# Antibody substitutions against an XRE-family HTH domain

The target is the XRE-family HTH domain of a DNA-binding transcriptional regulator from Lachnospiraceae.

Target sequence: MDIFEVFVDMQATGDKIKQLRKQNHYKVFDLANALGLESEQAIYKWQRGQCLPNADNLVRLSILFGCHIDDILVHNMTAGEDESPLLPLCA

Starting antibody Fv, numbered sequentially along each chain: VH: QVQLVESGAEVKKPGSSVKVSCKASGGRFSRLIFSWVRQAPGQGPEWMGGILPLLGMTKYAPKFQGRVTITADDFAGTVYMELSSLRSEDTAMYYCAKLRNKNGKRGLDVWGKGTTVTVSS VL: QSVLTQPPSVSAAPGQKVTISCSGSSSDDRGGYFSWYQQLPGTAPKLLIYDHNQRPSGIPDRFSGSKSGTSATLGITGLQTGDEADYYCGTDVDAIFLVQVFGGGTKLTVL

In silico complex, binder last:
């Protein structure tokens, strides 16, 4: 039985977040405030691919960007022995 | 296929308050973005305020700041607008509307049919 | 803050075309997306144009929109008596789009 493993491409997802933010005309400061973040650093970390938004913030981003969560997350599918990597999350 | 229905027409005395409800059906309520817009007789629409319930974000037009309160009840699928210290010039049609955002492309795409608030002595 | 200025009225005969202008007056020129609303007598406003030139489903292609800087234009060709209505432009003016502004409106008369 083939098992599909889904990996979120963290760099591509970060690039997509930056693209969607600019497409919606949000400054990083204003987006951070709308999400209730303590600082802009979480957004910069997401955009650099260091970590992903947590599930709650993915939902909020989908509304703020006017898209679906799977339009934000860029994924790859693999088959084989490799396990899905751990996905570091931040704010 | 979101539909918006405002509560019934009201007649109020000056100095009192009015609370208008807007029942939303279709779609997922928490993902909806709402505006309240009023229109006095013979005038254009006037944005009063809006709410994005999932983010707990509410904004009011400066003209109404301090007199208007907009709230949402996700369980009831309903948005409320309360306007206090009513005056005769608050006589208007009051609409709720849904703001569409698709990849930064925006507009008030669904409107209720409106409800009249009349302020008279 | 932002003010959208429209001519108070325009008129033309059936079959002709008209344009309705909407000019922004704001220190916050975001180059944002303009929308247009049609309000037939006795009804709620109806979204006619969004994203300066896009039509929602059910809006005929004789309605068109364009944008130049802080100004927007609604075009209506092949005028019909049923197009007689008030037309409003709108835009968002907040850092997170929640705040909306409307123009004062343009009454279209079809003679």
């Amino acid at each position: 039985m083939d098992i599909f493993e889904v990996f979120v491409d963290m760099q591509a997802t970060g690039d997509k977040i930056k693209q969607l933010r600019k497409q919606n005309h949000y400054k990083v400061f204003d987006l951070a405030n709308a999400l209730g973040l303590e600082s802009e650093q979480a957004i910069y970390k997401w955009q650099r691919g260091q970590c992903l938004p947590n599930a709650d913030n993915l939902v909020r981003l989908s509304i703020l960007f006017g898209c679906h969560i799977d339009d934000i997350l860029v994924h790859n599918m693999t088959a084989g022995e490799d396990e899905s990597p751990l996905l570091p999350l931040c704010a | 296929q979101v539909q918006l229905v405002e509560s019934g027409a009201e007649v109020k005395k000056p100095g009192s308050s009015v609370k208008v409800s807007c029942k939303a059906s279709g779609g997922r309520f928490s993902r909806l973005i709402f505006s309240w817009v009023r229109q006095a007789p013979g005038q254009g629409p006037e944005w009063m305020g809006g709410i994005l319930p999932l983010l707990g974000m509410t904004k009011y037009a400066p003209k109404f700041q301090g007199r208007v309160t907009i709230t949402a009840d996700d369980f009831a699928g309903t948005v409320y607008m309360e306007l206090s210290s009513l005056r005769s010039e608050d006589t208007a049609m009051y609409y709720c509307a849904k703001l569409r955002n698709k990849n930064g492309k925006r507009g008030l795409d669904v409107w209720g049919k409106g409800t009249t608030v009349t302020v008279s002595s | 803050q932002s003010v959208l200025t429209q001519p108070p009225s325009v008129s033309a005969a059936p079959g002709q075309k008209v344009t309705i202008s909407c000019s922004g007056s704001s220190s916050d020129d975001r180059g944002g997306y303009f929308s247009w609303y049609q309000q037939l007598p006795g009804t709620a406003p109806k979204l006619l144009i969004y994203d300066h030139n896009q039509r929602p489903s059910g809006i005929p292609d004789r309605f068109s929109g364009s944008k130049s800087g802080t100004s927007a234009t609604l075009g209506i060709t092949g005028l019909q008596t049923g197009d007689e209505a008030d037309y409003y432009c709108g835009t968002d003016v907040d850092a997170i789009f929640l705040v909306q502004v409307f123009g004062g409106g343009t009454k279209l008369t079809v003679l």

Every structure and binding effect described here is computed, and none is measured.

## CDR-H3 and CDR-L3

Problem: What does heavy-chain Asn103Tyr do in CDR-H3?

Solution: The substitution is computed to be favorable, and this variant becomes the parent sequence. Asn103 forms backbone hydrogen bonds with target Phe65 and Gly66. Tyrosine keeps these, rests against target Leu20 and Cys67, and hydrogen-bonds to target Asp71. An aromatic ring with a polar tip probably suits this mix of nonpolar and acidic neighbors.

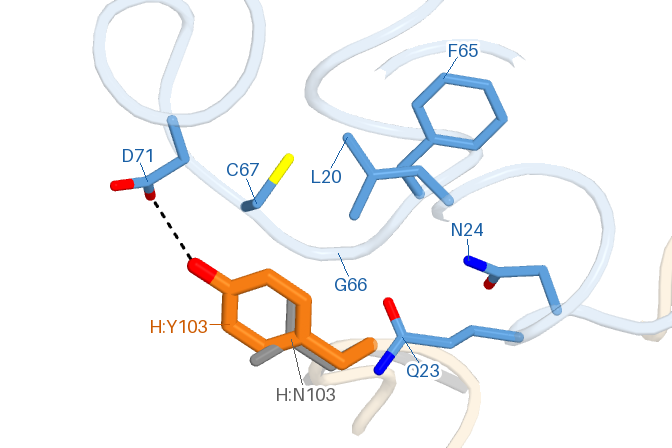
Heavy-chain Asn103Tyr, with the old side chain gray, the new one orange and target residues, including Leu20, Cys67 and Asp71, blue. In every panel, a dashed line is a polar contact in that particular model; only those that persist from model to model count as bonds in the text.

Problem: How does light-chain Asp94Ser, in CDR-L3, compare with the new parent?

Solution: It is computed to be neutral, so the parent stays. Neither side chain keeps a steady hold on the target. Light-chain Arg30 loses its salt bridge to target Asp30 but also leaves the like-charged target Lys27, changes that may offset each other.

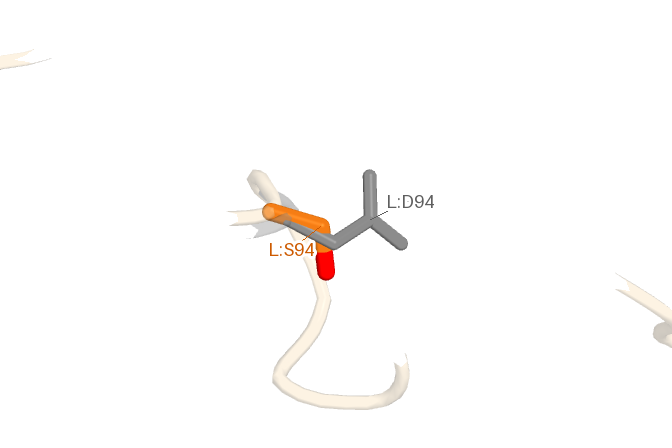
Light-chain Asp94Ser, with no target residue near enough to draw.

## CDR-H1, CDR-H2 and neighboring loops

Problem: What follows from heavy-chain Leu32Asp + heavy-chain Gly56Glu + light-chain Arg30Asp?

Solution: The combination is computed to be strongly unfavorable and is dropped. Heavy-chain positions 32 and 56 have no lasting target contact before or after. Light-chain position 30 loses its salt bridge to target Asp30, and heavy-chain Arg31 loses a hydrogen bond to the backbone of target Cys67. Since the previous variant tolerates losing that bridge, the added negative charge or altered loop shapes may matter more.

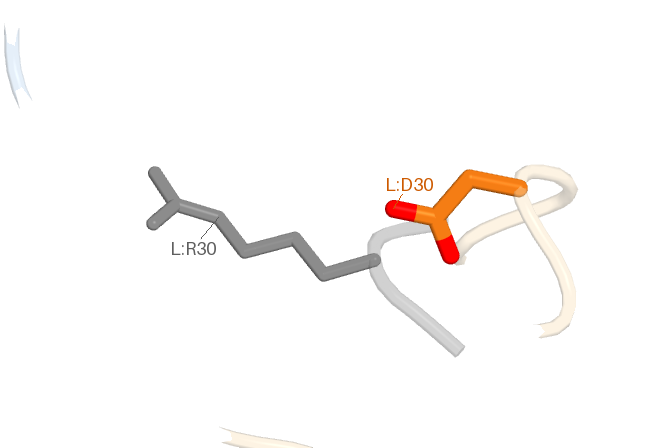
Light-chain Arg30Asp, with the old binder laid onto the new pose and no target residue close enough to show.

Problem: How does heavy-chain Leu54Thr + heavy-chain Tyr103Asp + light-chain Ala95Val fare?

Solution: This variant is computed to be unfavorable, leaving the parent in place. Thr54 still touches target Ile63 but loses Val59, while Val95 meets target Asp30 as alanine does. Of the tyrosine's contacts, Asp103 retains only the backbone bond to target Phe65. Losing the ring and placing an acid near target Asp71 could explain the result, though no substitution is isolated here.

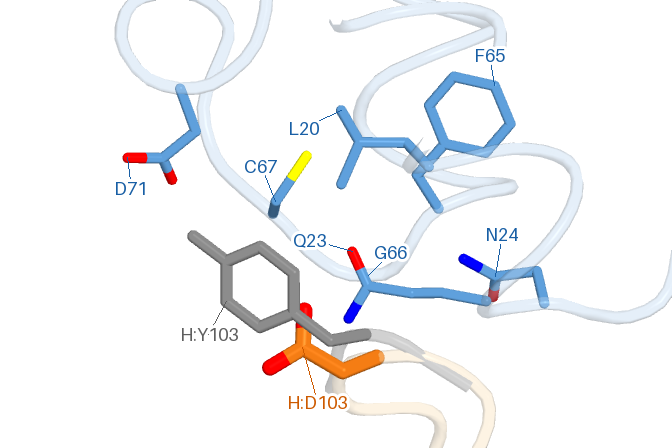
Heavy-chain Tyr103Asp among target residues including Leu20, Phe65, Cys67 and Asp71.

Problem: What is the effect of heavy-chain Leu52Phe in CDR-H2?

Solution: It is computed to be highly unfavorable and is not kept. Leu52 lies against target Ile63, whereas the phenylalanine variant has no reliably modelled binding position. Both side chains are hydrophobic, so the larger, rigid ring may simply fit poorly.

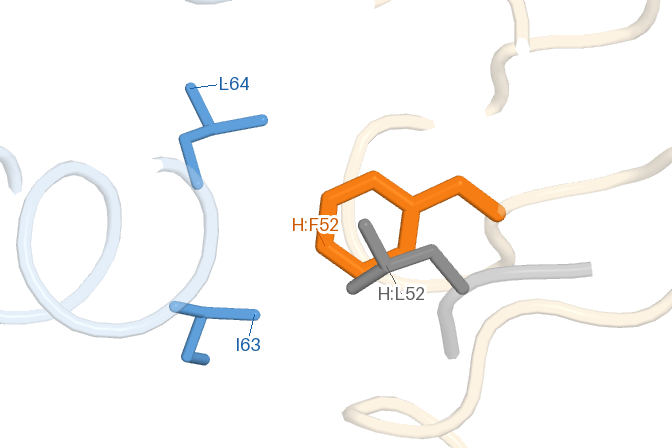
Heavy-chain Leu52Phe beside target Ile63 and Leu64.

Problem: Where does heavy-chain Arg31Tyr + light-chain Tyr33Gly + light-chain Phe97Thr lead?

Solution: The net effect is computed to be neutral, and the parent stands. Tyr31 gives up arginine's hydrogen bonds to target Ser62 and the Cys67 backbone, keeps Ile63 and adds Val59. Heavy-chain Leu54 also reaches target Arg60. In the light chain, Gly33 loses target His25, Thr97 loses target Tyr26 and Leu64, and Arg30 leaves target Lys27 and Asp30. Heavy-chain gains may balance these losses, or the light-chain contacts may contribute little.

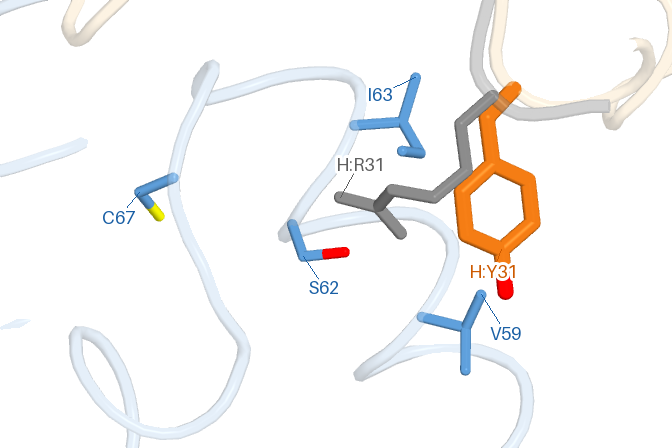
Heavy-chain Arg31Tyr with target Val59, Ser62, Ile63 and Cys67.

Problem: What happens with heavy-chain Ile33Leu + heavy-chain Arg106Ile + light-chain Arg30Lys?

Solution: Together they are computed to be strongly unfavorable, and none is retained. In the parent, Ile33 grazes target Ile63, Arg106 hydrogen-bonds to target Asn24 and Tyr26, and Arg30 pairs with target Asp30. The variant cannot be placed on the target with confidence. Isoleucine's side chain cannot make the bonds of Arg106, which is one plausible cause.

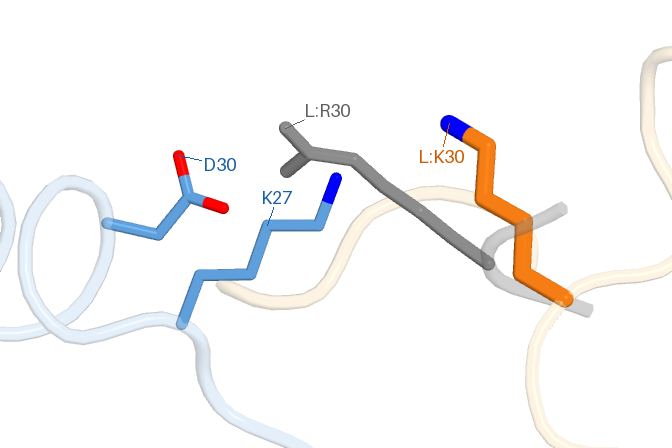
Light-chain Arg30Lys near target Lys27 and Asp30, with the variant laid onto the parent's pose.

Problem: How does the interface respond to heavy-chain Leu55Lys?

Solution: The change is computed to be very unfavorable and is discarded. Leu55, in CDR-H2, nestles against target Arg60, Ile63 and Leu64, and with lysine no dependable pose emerges. A positive charge probably sits badly beside two hydrophobic residues and an arginine.

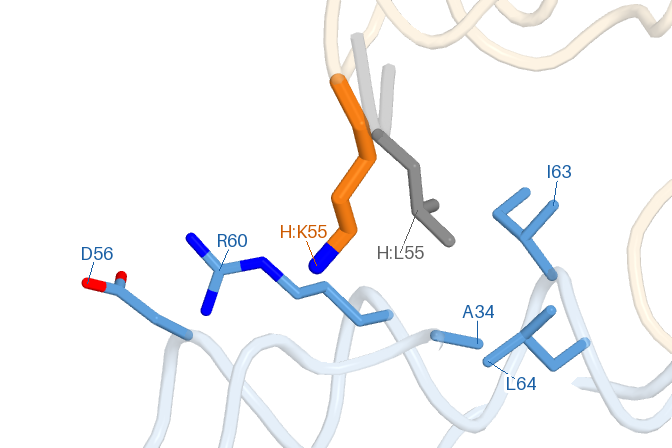
Heavy-chain Leu55Lys near target Arg60, Ile63 and Leu64, with the variant superposed on the parent's pose.

## The light-chain loops and CDR-H1

Problem: What does light-chain Gly32Leu do in CDR-L1?

Solution: It is computed to be favorable and joins heavy-chain Tyr103 in the parent sequence. Neither glycine nor leucine makes steady contact with the target, and light-chain Arg30 loses its salt bridge to target Asp30. The contacts do not explain the gain, although replacing a flexible glycine might steady the loop.

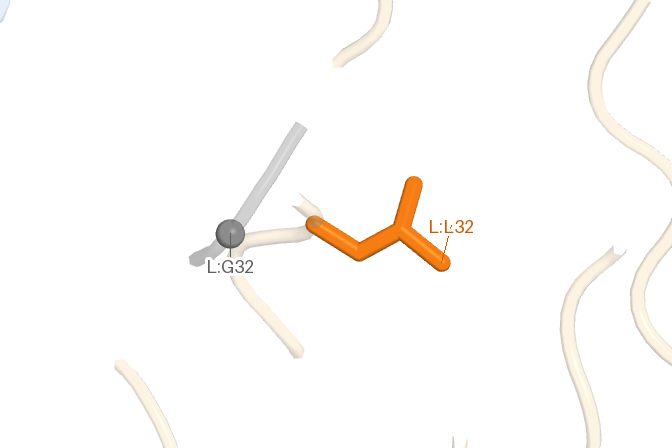
Light-chain Gly32Leu, with no target residue within drawing range.

Problem: How does light-chain Phe97Leu, in CDR-L3, compare with this parent?

Solution: The swap is computed to be neutral, so phenylalanine stays. Phe97 now lies against target His25 and Tyr26, while leucine meets target Leu64 instead. One nonpolar contact appears able to stand in for another, suggesting that a ring is optional here.

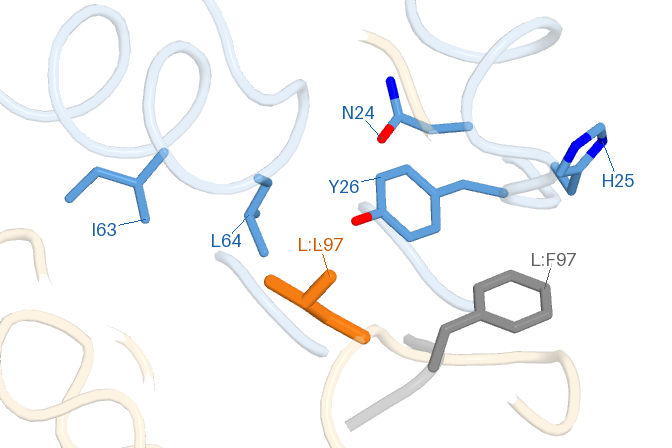
Light-chain Phe97Leu with target residues including His25, Tyr26 and Leu64.

Problem: What comes of heavy-chain Arg31Ser in CDR-H1?

Solution: Serine is computed to be unfavorable, and arginine remains. Contact with target Ile63 survives, but the hydrogen bonds to target Ser62 and the Cys67 backbone disappear. Light-chain Ala95 also shifts from target Asp30 to Tyr26, which light-chain Phe97 no longer touches. The earlier Tyr31 variant lacks the same bonds yet holds level, so a large side chain may be what counts, though that variant carries other substitutions.

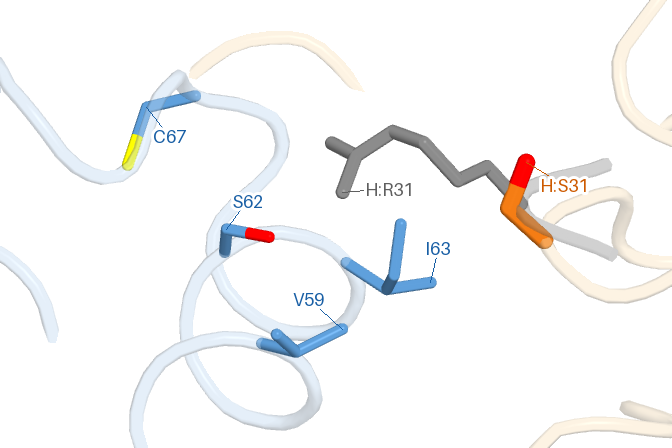
Heavy-chain Arg31Ser beside target Val59, Ser62, Ile63 and Cys67.

## Around CDR-H3 and CDR-H2

Problem: What results from heavy-chain Asn101Ile + light-chain Tyr33Glu + light-chain Ala95Phe?

Solution: This set is computed to be strongly unfavorable and is left behind. Ile101 still touches target Gly66 but lacks asparagine's hydrogen bonds to target Asn24 and the Leu64 backbone. Glu33 only brushes target His25, and Phe95 trades target Asp30 for glancing contact with His25 and Tyr26. Light-chain Arg30 gains a hold on target His25, evidently too little to compensate. The lost Asn101 bonds are a plausible but unisolated cause.

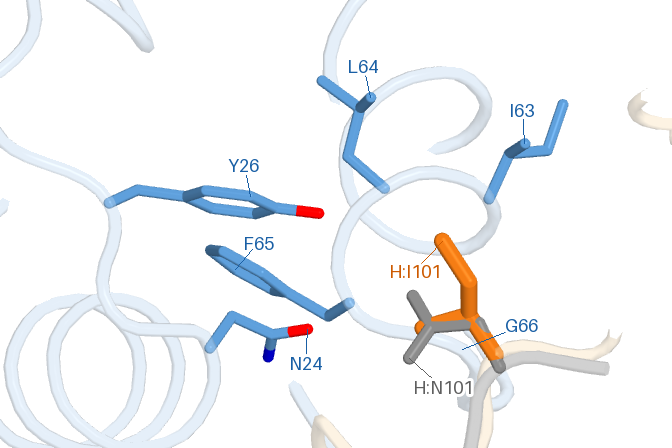
Heavy-chain Asn101Ile among target residues including Asn24, Leu64 and Gly66.

Problem: What does heavy-chain Arg106Lys do in CDR-H3?

Solution: It is computed to be unfavorable, so the parent is unchanged. Arg106 hydrogen-bonds to target Tyr26 and to both the side chain and backbone of target Asn24. Lysine keeps only the Tyr26 bond. As the charge is the same, arginine's broad guanidinium group, which can reach several partners at once, probably makes the difference.

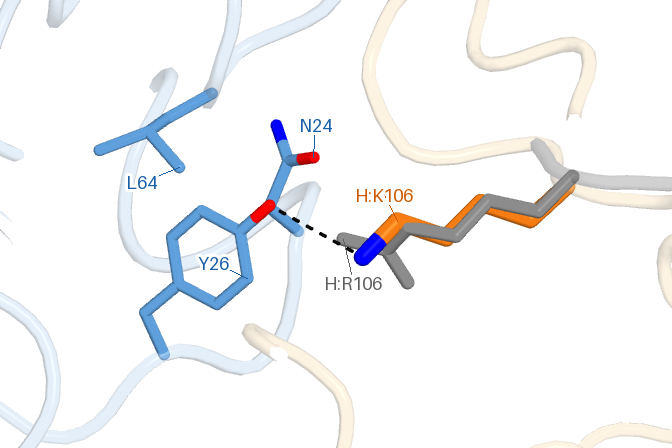
Heavy-chain Arg106Lys with target Asn24, Tyr26 and Leu64.

Problem: How does heavy-chain Tyr103Arg + heavy-chain Gly104Tyr + light-chain Phe97Met perform?

Solution: The variant is computed to be highly unfavorable and goes no further. Its position on the target is uncertain, so new contacts cannot be read. It removes the ring lying on target Leu20 and Cys67, and adds bulk where the Gly104 backbone bonds to target Asn24. Because light-chain position 97 tolerates leucine, the heavy-chain changes are the likelier causes.

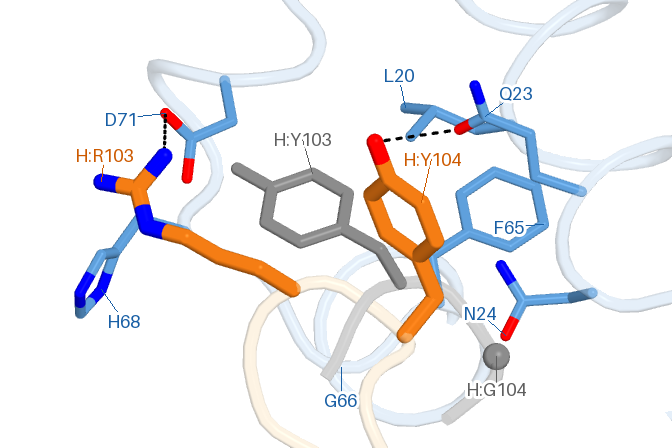
Heavy-chain Tyr103Arg + Gly104Tyr near target residues including Leu20, Asn24 and Asp71.

Problem: What is the outcome of heavy-chain Leu52Gly + heavy-chain Leu55Tyr + light-chain Ala95Glu?

Solution: These substitutions are computed to be very unfavorable as a group and are not adopted. No trustworthy pose is found. In the parent, Leu52 skims target Leu64, Leu55 covers target Arg60, Ile63 and Leu64, and Ala95 touches target Asp30. Resizing both leucines could spoil the hydrophobic fit, and glutamate could repel target Asp30.

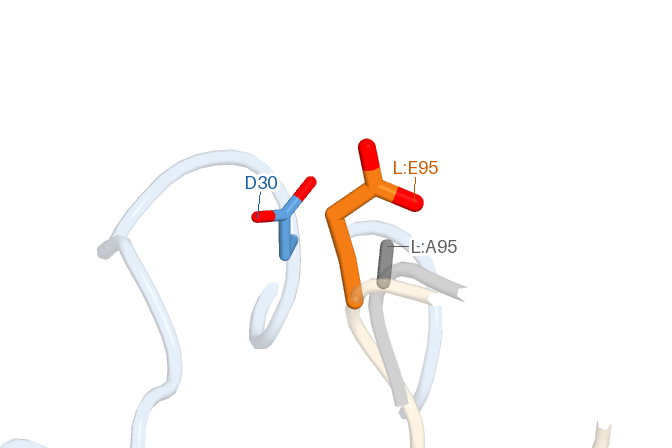
Light-chain Ala95Glu and target Asp30.

Problem: What follows from heavy-chain Met57Ile + heavy-chain Lys102His + light-chain Ala95Pro?

Solution: The combination is computed to be favorable and enters the parent sequence. Each new residue keeps its predecessor's partners: Ile57 rests on target Ala34, His102 lightly touches target Phe65 and Gly66, and Pro95 meets target Asp30. The contacts leave the gain unexplained. Proline may stiffen CDR-L3, but no single substitution can be credited.

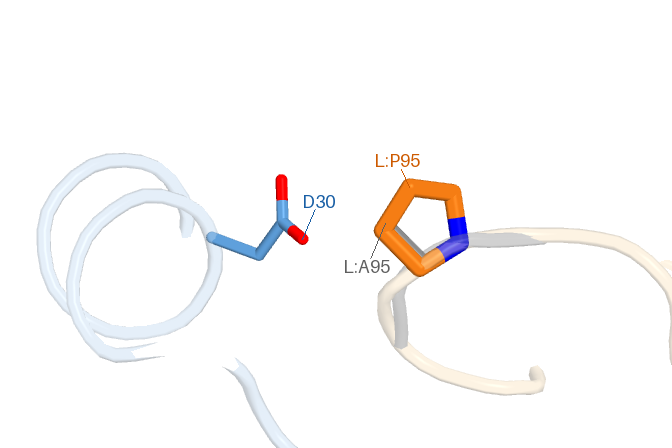
Light-chain Ala95Pro and target Asp30.

## The interface as a whole

The best design carries heavy-chain Met57Ile + Lys102His + Asn103Tyr and light-chain Gly32Leu + Ala95Pro. It is computed to be far more favorable than the start, with a confidently predicted interface.

Final sequence: VH: QVQLVESGAEVKKPGSSVKVSCKASGGRFSRLIFSWVRQAPGQGPEWMGGILPLLGITKYAPKFQGRVTITADDFAGTVYMELSSLRSEDTAMYYCAKLRNHYGKRGLDVWGKGTTVTVSS VL: QSVLTQPPSVSAAPGQKVTISCSGSSSDDRGLYFSWYQQLPGTAPKLLIYDHNQRPSGIPDRFSGSKSGTSATLGITGLQTGDEADYYCGTDVDPIFLVQVFGGGTKLTVL

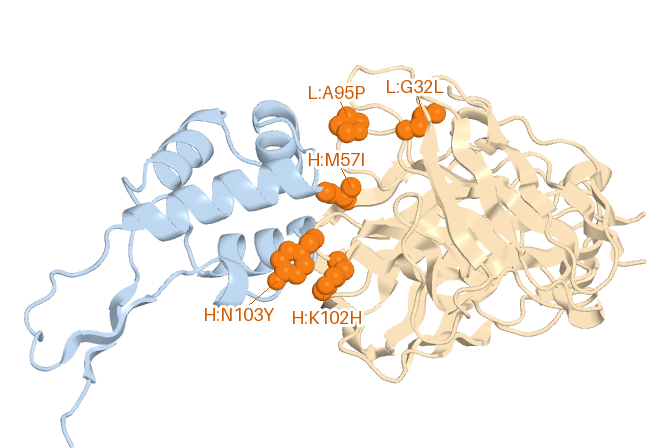
The final complex, with the target pale blue, the binder pale orange and side chains that differ from the start as orange spheres.

The predictions favor hydrophobic cover over target Ile63 and Leu64. Heavy-chain Ile33, Leu54 and Leu55 supply it, with leucine preferred at nearby position 52 and a large residue such as arginine at position 31.

In heavy-chain CDR-H3, they favor tyrosine at 103 to span target Leu20, Cys67 and Asp71, and arginine at 106 to bond with target Asn24 and Tyr26. Asn101 and Gly104 complete the hydrogen bonding around target Asn24, although neither is tested alone.

The light chain appears more tolerant. Position 97 accepts phenylalanine or leucine, leucine is favored over glycine at 32, and proline at 95 belongs to a favorable combination. The salt bridge to target Asp30 seems dispensable.

The clearest heavy-chain choices to avoid are phenylalanine at 52, lysine at 55 or 106, and serine at 31. On the weaker evidence of combined substitutions, the predictions also disfavor acidic side chains facing target Asp30 or Asp71.